# Designing a minibinder against a sigma-70 region 2 protein

The target is an RNA polymerase sigma-70 region 2 domain-containing protein from Eubacteriales, and the sequence shown may be just one domain of it.

Target sequence: MLKEKVARAIRQLKKGKTEYFDEIYDLTRASVYYVIHGVLKDNYLVEDAMQETYVAFLNSIAKIDDEQNPLSYLLQIAKNKALDEARRMTRAAGANIDDVEIATSDVTVSDLPLLEHARQNLSDDEFRILELTTIYGYRRVEVAKMLGEPISTINWKYNKIIKKVKTFYGEVYNEK

The site is mostly helical. It offers hydrophobic and aromatic side chains such as Tyr33, Leu114, Leu115 and Tyr169, along with charged ones such as Lys5, Arg29 and Lys166. The binder is a 66-residue protein with three helices.

Starting binder: MKEVVKELMEIFKKYGKDPDEALIKMQKAIDKHAKKSLTPDELGEAIVIAFLLYALALDEDFFKNQ

Modelled complex:
């Protein structure tokens, strides 16, 4: 699991093996970008927020509990940096940007059939569960706690989502 | 964009039985294209596709039935 590889690399970095920062970066940059881009639509600001995220991560490395999902800690830093930048840019906006991960699921993707199928056939709730379990790397028990739902409900929903994604894959890549 | 998706599919088909290796390779493929040929929105879309494929690769039965 990506979460476990990140945790191992963080333990090495805590030991002073600074070469493991490159591994952490390589494992996490897509997730960090995704989280930040979901808050900041301005490409110029996304790259600044990414740099600030990794600087803050390194400055706090000793405090990171590598047994408690350190990927989620990194992504929380990323979300906070993106929110800080968004607040500077949109002081008059009344939008609640704490729910931004849901908003990023509305990307228009007409040229990308697999993603288009996912957007058209997964509810916002289903797409969020998929995001939390994949991009964010949460285990399903963690997702259940975050969403206030029983683990059995999350497991059932996850299995249903995966069946849908398998169907989308087959329709796109096994048909014209 | 079509080139990135084609490369992601090739990686998924070749390496998908080791989901974490497949994901790392897919992220590197996205990075290769990010500076040259992808807008920020396209980059985000490629990332979502990579994670959809990762979710399929994590499914125990997906490659047994393909």
């Amino acid at each position: 699991m990506l979460k476990e590889k990140v945790a191992r690399a963080i333990r090495q970095l805590k030991k002073g093996k600074t070469e493991y920062f490159d591994e952490i970066y390589d494992l996490t940059r897509a997730s960090v970008y995704y989280v930040i881009h979901g808050v900041l639509k301005d490409n110029y600001l996304v790259e600044d927020a990414m740099q600030e995220t990794y600087v803050a991560f390194l400055n706090s490395i000793a405090k990171i509990d590598d047994e408690q999902n350190p990927l989620s800690y990194l992504l929380q830093i990323a979300k906070n940096k993106a929110l800080d930048e968004a607040r500077r840019m949109t002081r008059a906006a009344g939008a609640n940007i704490d729910d931004v991960e849901i908003a990023t699921s509305d990307v228009t993707v007409s040229d990308l059939p697999l993603l288009e199928h996912a957007r058209q056939n997964l509810s916002d709730d289903e797409f969020r569960i998929l995001e939390l379990t994949t991009i964010y790397g949460y285990r399903r028990v963690e997702v259940a706690k975050m969403l206030g739902e029983p683990i059995s409900t999350i497991n059932w929903k996850y299995n249903k989502i995966i069946k849908k994604v398998k169907t989308f894959y087959g329709e796109v890549y096994n048909e014209k | 964009m079509k080139e990135v998706v084609k490369e992601l599919m090739e990686i998924f088909k070749k390496y998908g039985k080791d989901p974490d290796e497949a994901l790392i390779k897919m992220q590197k493929a996205i990075d290769k294209h990010a500076k040259k040929s992808l807008t920020p929105d396209e980059l985000g879309e490629a990332i979502v596709i990579a994670f959809l494929l990762y979710a399929l690769a994590l499914d125990e039965d997906f490659f047994k039935n393909q």

All structures and binding effects here are computed estimates, and none has been tested experimentally. Each mutant is built from and compared with the parent, meaning the best design so far. Swaps always refer to the binder.

## Along binder helix 3

Q: What does E45Y+L52Y+D59I do to the starting design?

A: It is predicted to weaken binding greatly, and the model cannot place the binder reliably. In the parent, binder Glu45 lies against target Leu112 and Leu115, binder Leu52 against target Leu114 and Val165, and binder Asp59 forms a salt bridge with target Lys166. Crowding by the tyrosines or loss of that bridge could be responsible.

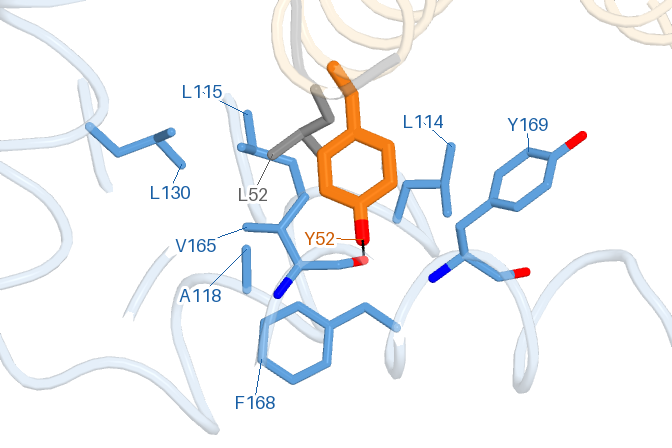
L52Y near target Leu114, Val165 and Tyr169, with the old side chain gray, the new one orange and target residues blue. The close-ups each come from a single predicted structure, whose polar contacts are dashed; a bond that most other predictions lack is treated as absent in the text.

Q: How does P40S+D41E+E45K+F51K fare?

A: Predicted binding is reduced. Binder Ser40 gains hydrogen bonds to target His37 and Lys41, but Glu41 loses the bond that Asp41 made to that histidine. Binder Lys45 stays by the target leucines, while Lys51 bonds to target Ser31 and gives up Thr134. Replacing a ring with a charge there may be costly.

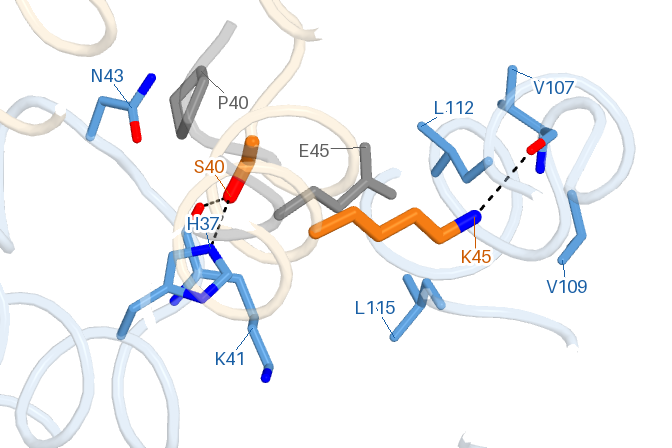
E45K and P40S with target His37, Lys41, Leu112 and Leu115.

Q: What about the larger side chains of F12W+G44M+F51W?

A: This mutant ranks lower. Binder Met44 reaches target Tyr33, Tyr34 and His37, and binder Trp51 adds target Leu2 to its neighbours. Binder Trp12, however, only grazes target Tyr169, where Phe12 sat snugly. More contact need not mean a better fit.

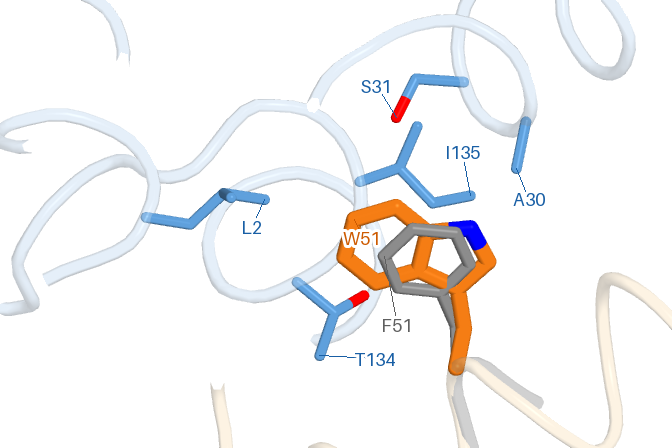
F51W with target Leu2, Thr134 and Ile135.

Q: What happens with P40F+F51Y+A55R?

A: It comes out behind in the prediction. Binder Phe40 spreads onto target Tyr33 and Glu47, Arg55 bonds to the backbone of target Thr133, and Tyr51 leaves target Thr134 and Ile135 for Leu2 and Ala30. The binder moves, and its helix 2 loses packing against target Leu27, Arg29 and Ala30, which may outweigh the gains.

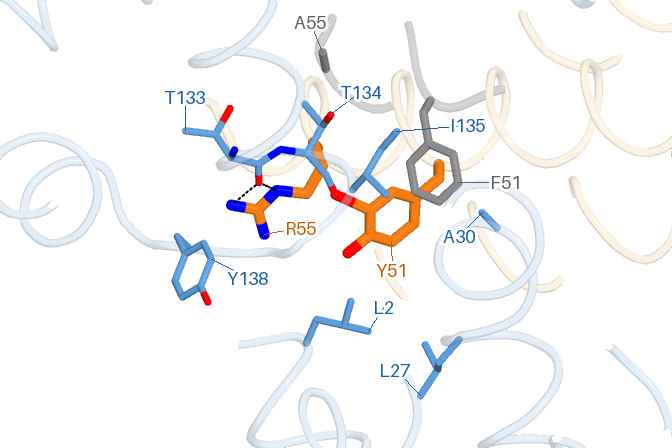
F51Y and A55R with target Leu2, Ala30, Thr133 and Thr134.

## The ends of binder helix 3

Q: What does G44N do?

A: It is predicted to strengthen binding and becomes the parent. Binder Gly44 hardly reached target Tyr34, whereas Asn44 rests against target His37. Further along, binder Leu52 gains contact with target Ala118. A modest polar side chain seems to fill space that glycine left empty.

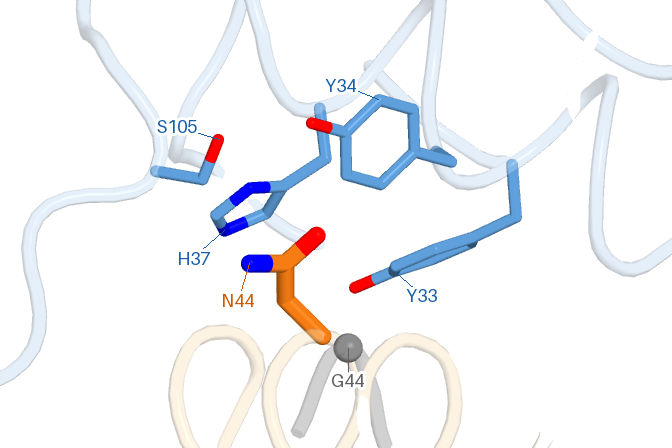
G44N with target Tyr33, Tyr34 and His37.

Q: How does M9D+S37G+P40S+L43K compare?

A: Predicted binding is improved, so these swaps are carried forward. Binder Lys43 keeps the contact Leu43 had with target Tyr33 and adds a salt bridge to target Glu47, a role suited to its long stem and charged tip. Binder Asp9 hydrogen-bonds to target Tyr169, Ser40 bonds to the backbone of target Lys41, and Gly37 stays off the target. No single swap can take the credit.

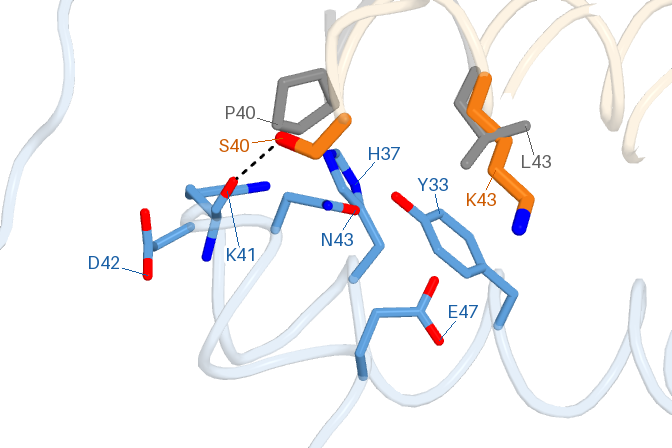
P40S and L43K with target Tyr33, Lys41, Asn43 and Glu47.

Q: What is the effect of L58E?

A: Predicted binding is essentially unchanged, and the parent stays. Binder Leu58 leaned on target Met1, which Glu58 only brushes. That hydrophobic contact appears dispensable.

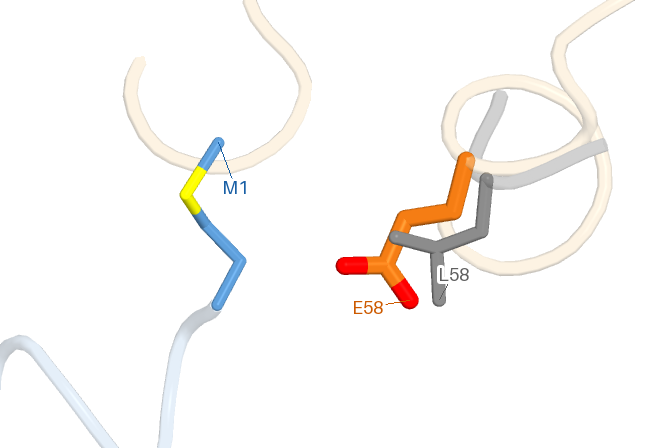
L58E beside target Met1.

Q: Where does D41Q+N44T+E45R+L56Q land?

A: It ranks lower. Binder Gln41 loses the hydrogen bond to target His37, although Thr44 makes one. Binder Arg45 trades a salt bridge with target Arg119 for a bond to the backbone of target Thr108. Binder Gln56 loses target Val165, a hydrophobic partner that probably suits leucine better.

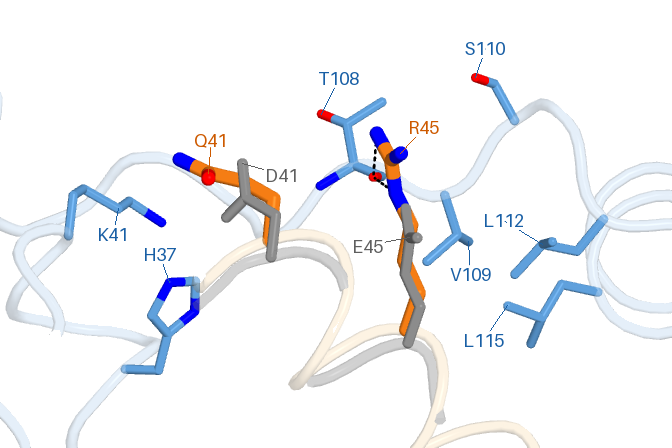
E45R and D41Q with target His37, Thr108, Leu112 and Leu115.

## The aromatic contacts and the flanking helices

Q: What follows from D9E+L53M+Y54A+L56K?

A: Predicted binding falls sharply, and the binder settles differently. Binder Glu9 still bonds to target Tyr169, but Met53 slips off target Leu114, Ala54 leaves target Thr134, and Lys56 loses the patch of target Val165, Lys166 and Tyr169. Stripping so much hydrophobic packing is a likely cause.

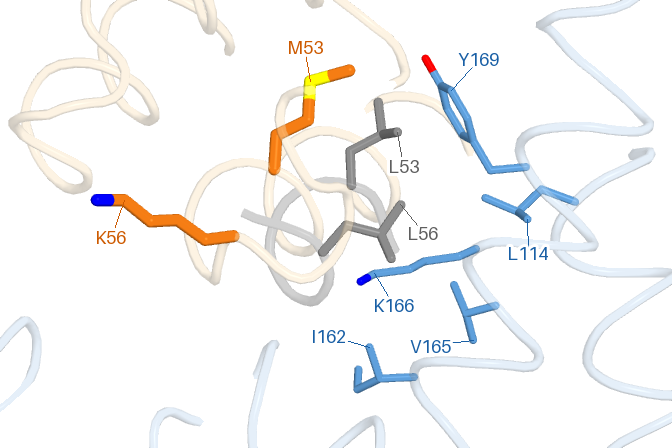
L56K and L53M with target Leu114, Val165, Lys166 and Tyr169.

Q: How about M1I+F51M+Y54W+D61Y?

A: It is predicted to weaken binding. Binder Ile1 keeps target Leu112, Met51 reaches target Phe127 and Glu131, Trp54 adds target Leu2, and Tyr61 finds target Met1. Meanwhile, binder Asp59 and Phe62 lose packing against target Lys166, and Phe62 also leaves target Tyr169. Loosening this loop may cost more than the additions return.

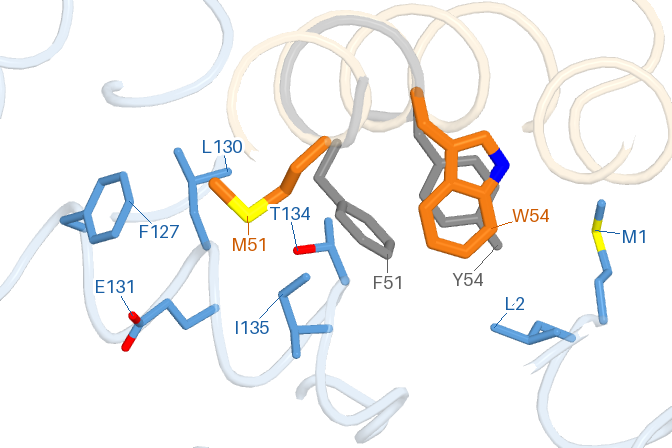
F51M and Y54W with target Leu2, Phe127, Thr134 and Ile135.

Q: What does D18Q+D31E+L53M+F62H bring?

A: It comes out far behind in the prediction, with no dependable binding arrangement. In the parent, binder Asp18 skims target Lys5, Asp31 pairs with target Arg29, and Leu53 and Phe62 both meet target Tyr169. Disturbing the packing around that tyrosine is one possible cause.

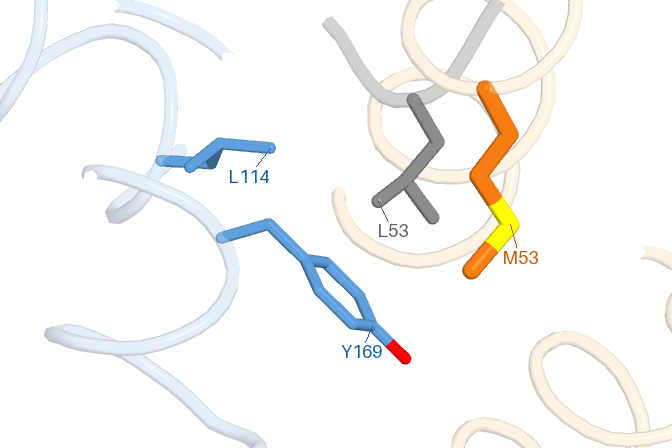
L53M with target Leu114 and Tyr169.

Q: What does the charge reversal K35E do?

A: The mutant ranks about level with the parent and is not kept. Neither lysine nor glutamate at binder position 35 holds a contact with the target, which probably explains the indifference.

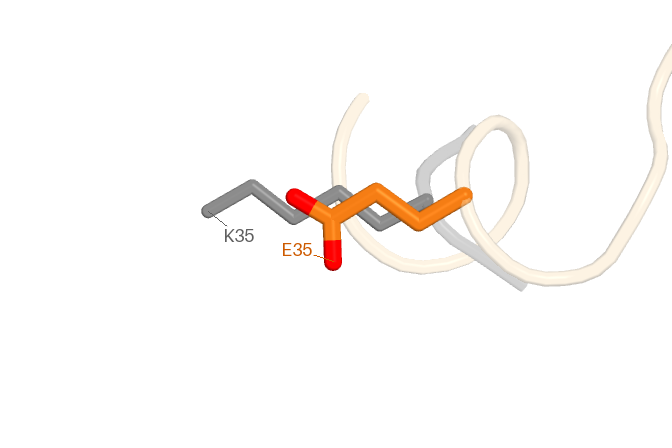
K35E, with no target residue near enough to draw.

Q: What becomes of D20E+L23A+F51K+L56V?

A: Predicted binding is greatly reduced, and the binder's placement becomes uncertain. In the parent, binder Asp20 pairs with target Lys5, Leu23 covers target Leu2, Phe51 meets target Ala30, Thr134 and Ile135, and Leu56 meets target Val165. Shrinking or charging these hydrophobic side chains plausibly removes too much support.

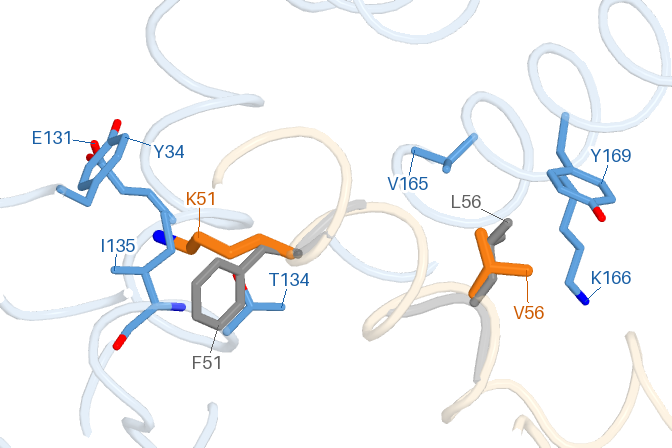
F51K and L56V laid onto the parent's pose, with target Thr134, Ile135, Val165 and Tyr169.

Q: How does D18Q+F51G+Y54D perform?

A: It ranks far lower. Binder Gln18 has no lasting partner, Gly51 loses target Thr134 and Ile135, and Asp54 leaves target Thr134 to pair with target Lys5. The binder is repositioned, and its Phe12 comes off target Tyr169. The new salt bridge apparently cannot make up for the missing rings.

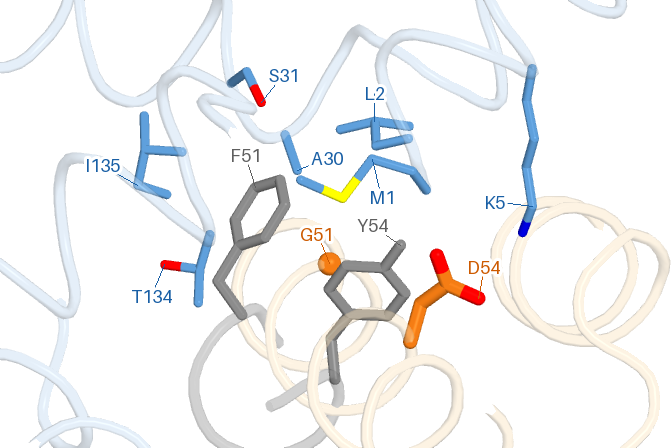
F51G and Y54D with target Lys5, Ala30, Thr134 and Ile135.

Q: What does D9L change?

A: Predicted binding stays about the same, so the parent keeps Asp9. Binder Leu9 still contacts target Tyr173 but cannot hydrogen-bond to target Tyr169. That bond therefore looks optional, at least when a hydrophobic side chain stands in.

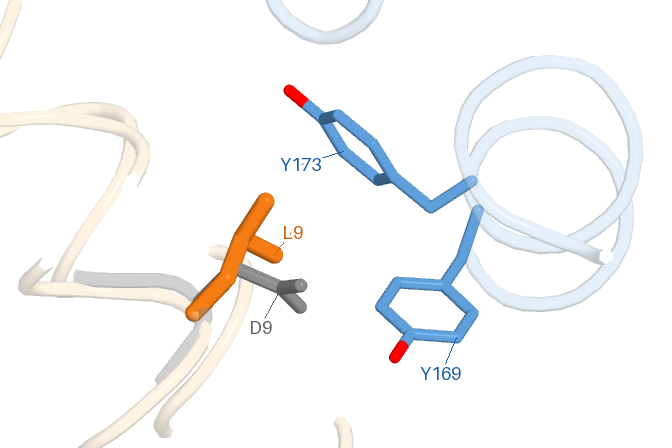
D9L with target Tyr169 and Tyr173.

## Around target Leu112 and Lys166

Q: What does E45A+A46L+L58E do?

A: It comes out ahead in the prediction and becomes the parent. Binder Ala45 gives up the salt bridge to target Arg119 and only skims target Leu112 and Leu115. Binder Leu46 just reaches target Leu112, Glu58 loosens contact with target Met1, and binder Asp18 gains a salt bridge to target Lys5.

L58E alone was neutral earlier, which points toward the other swaps. Removing a charge beside the target leucines may help, but the contacts do not clearly explain the gain.

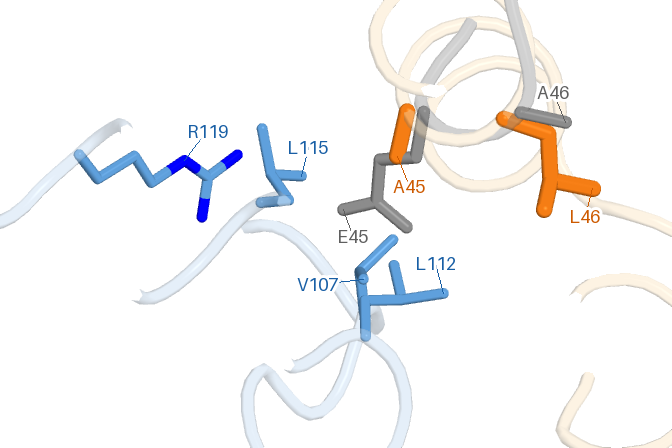
E45A and A46L with target Leu112, Leu115 and Arg119.

Q: What comes of Q27E+E42D+L46N+L56F?

A: It is predicted to weaken binding severely, leaving no trustworthy model of the complex. In the parent, binder Gln27 bonds to the backbone of target Asp26, Glu42 and Leu46 make only light contact, and Leu56 nestles against target Val165, Lys166 and Tyr169. Binder Glu27 might be repelled by that aspartate, and Phe56 might be too bulky.

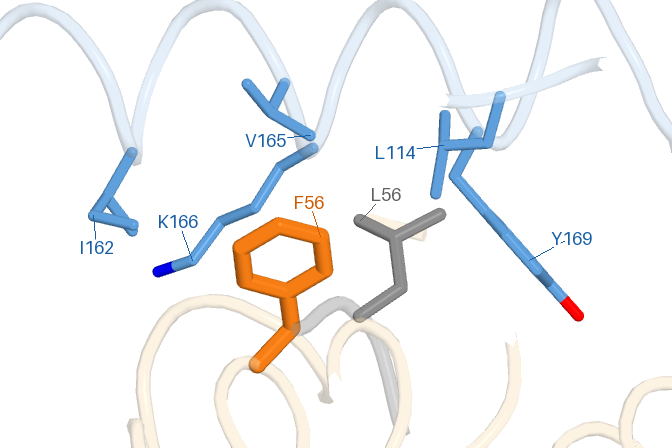
L56F with target Val165, Lys166 and Tyr169.

Q: And D59L?

A: Predicted binding drops steeply, and the model finds no reliable placement. Binder Asp59 lay against target Ile162 and formed a salt bridge with target Lys166, which leucine cannot do. This swap stands alone, and the mutant containing D59I fared similarly, so the acidic group probably matters.

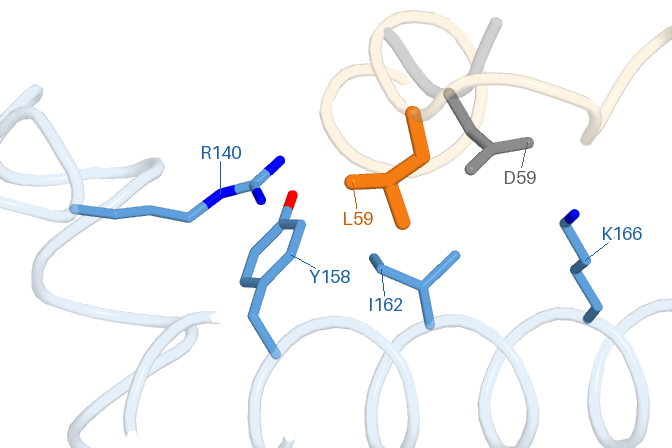
D59L laid onto the parent's pose, with target Ile162 and Lys166.

## What this target wants from a binder

The best design carries M9D+S37G+P40S+L43K+G44N+E45A+A46L+L58E. It ranks far above the start, and its interface is predicted with confidence.

Final binder: MKEVVKELDEIFKKYGKDPDEALIKMQKAIDKHAKKGLTSDEKNALIVIAFLLYALAEDEDFFKNQ

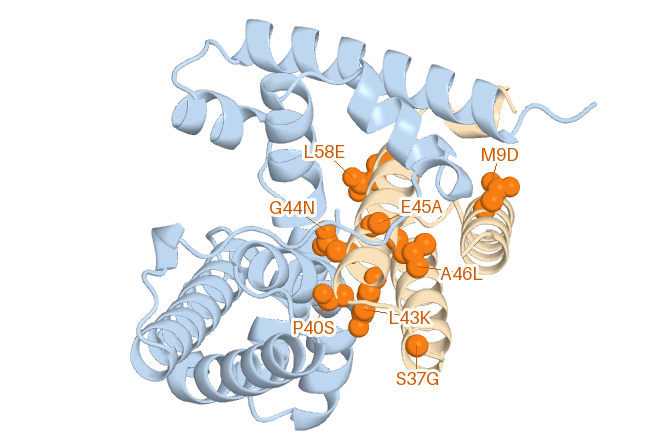
The final complex, with the target pale blue, the binder pale orange and side chains that differ from the start as orange spheres.

The predictions favor a hydrophobic face on binder helix 3. Ile47, Val48 and Ile49 cover target Tyr33, Tyr34, Leu112 and Leu115, while Phe51 and Tyr54 meet target Thr134. Binder Leu52, Leu53 and Leu56 cover target Leu114, Val165 and Tyr169, with binder Phe12 and Phe62 also against that tyrosine. Every mutant that changed binder position 51 or 56 ranked lower, though always alongside other swaps.

Around this face, the predictions favor matched polar side chains. The clearest cases are binder Asp59 opposite target Lys166 and binder Asn44 against target His37. Binder Lys43 by target Glu47, Ser40 by target Lys41 and the small Ala45 are supported only as parts of combinations. Acidic binder residues also pair with target Lys5 and Arg29. Binder positions 9, 35 and 58 tolerated the single swaps tried.

The models argue against making binder position 59 hydrophobic, against shrinking or charging the hydrophobic face, and against adding bulk that gains local contacts while loosening others.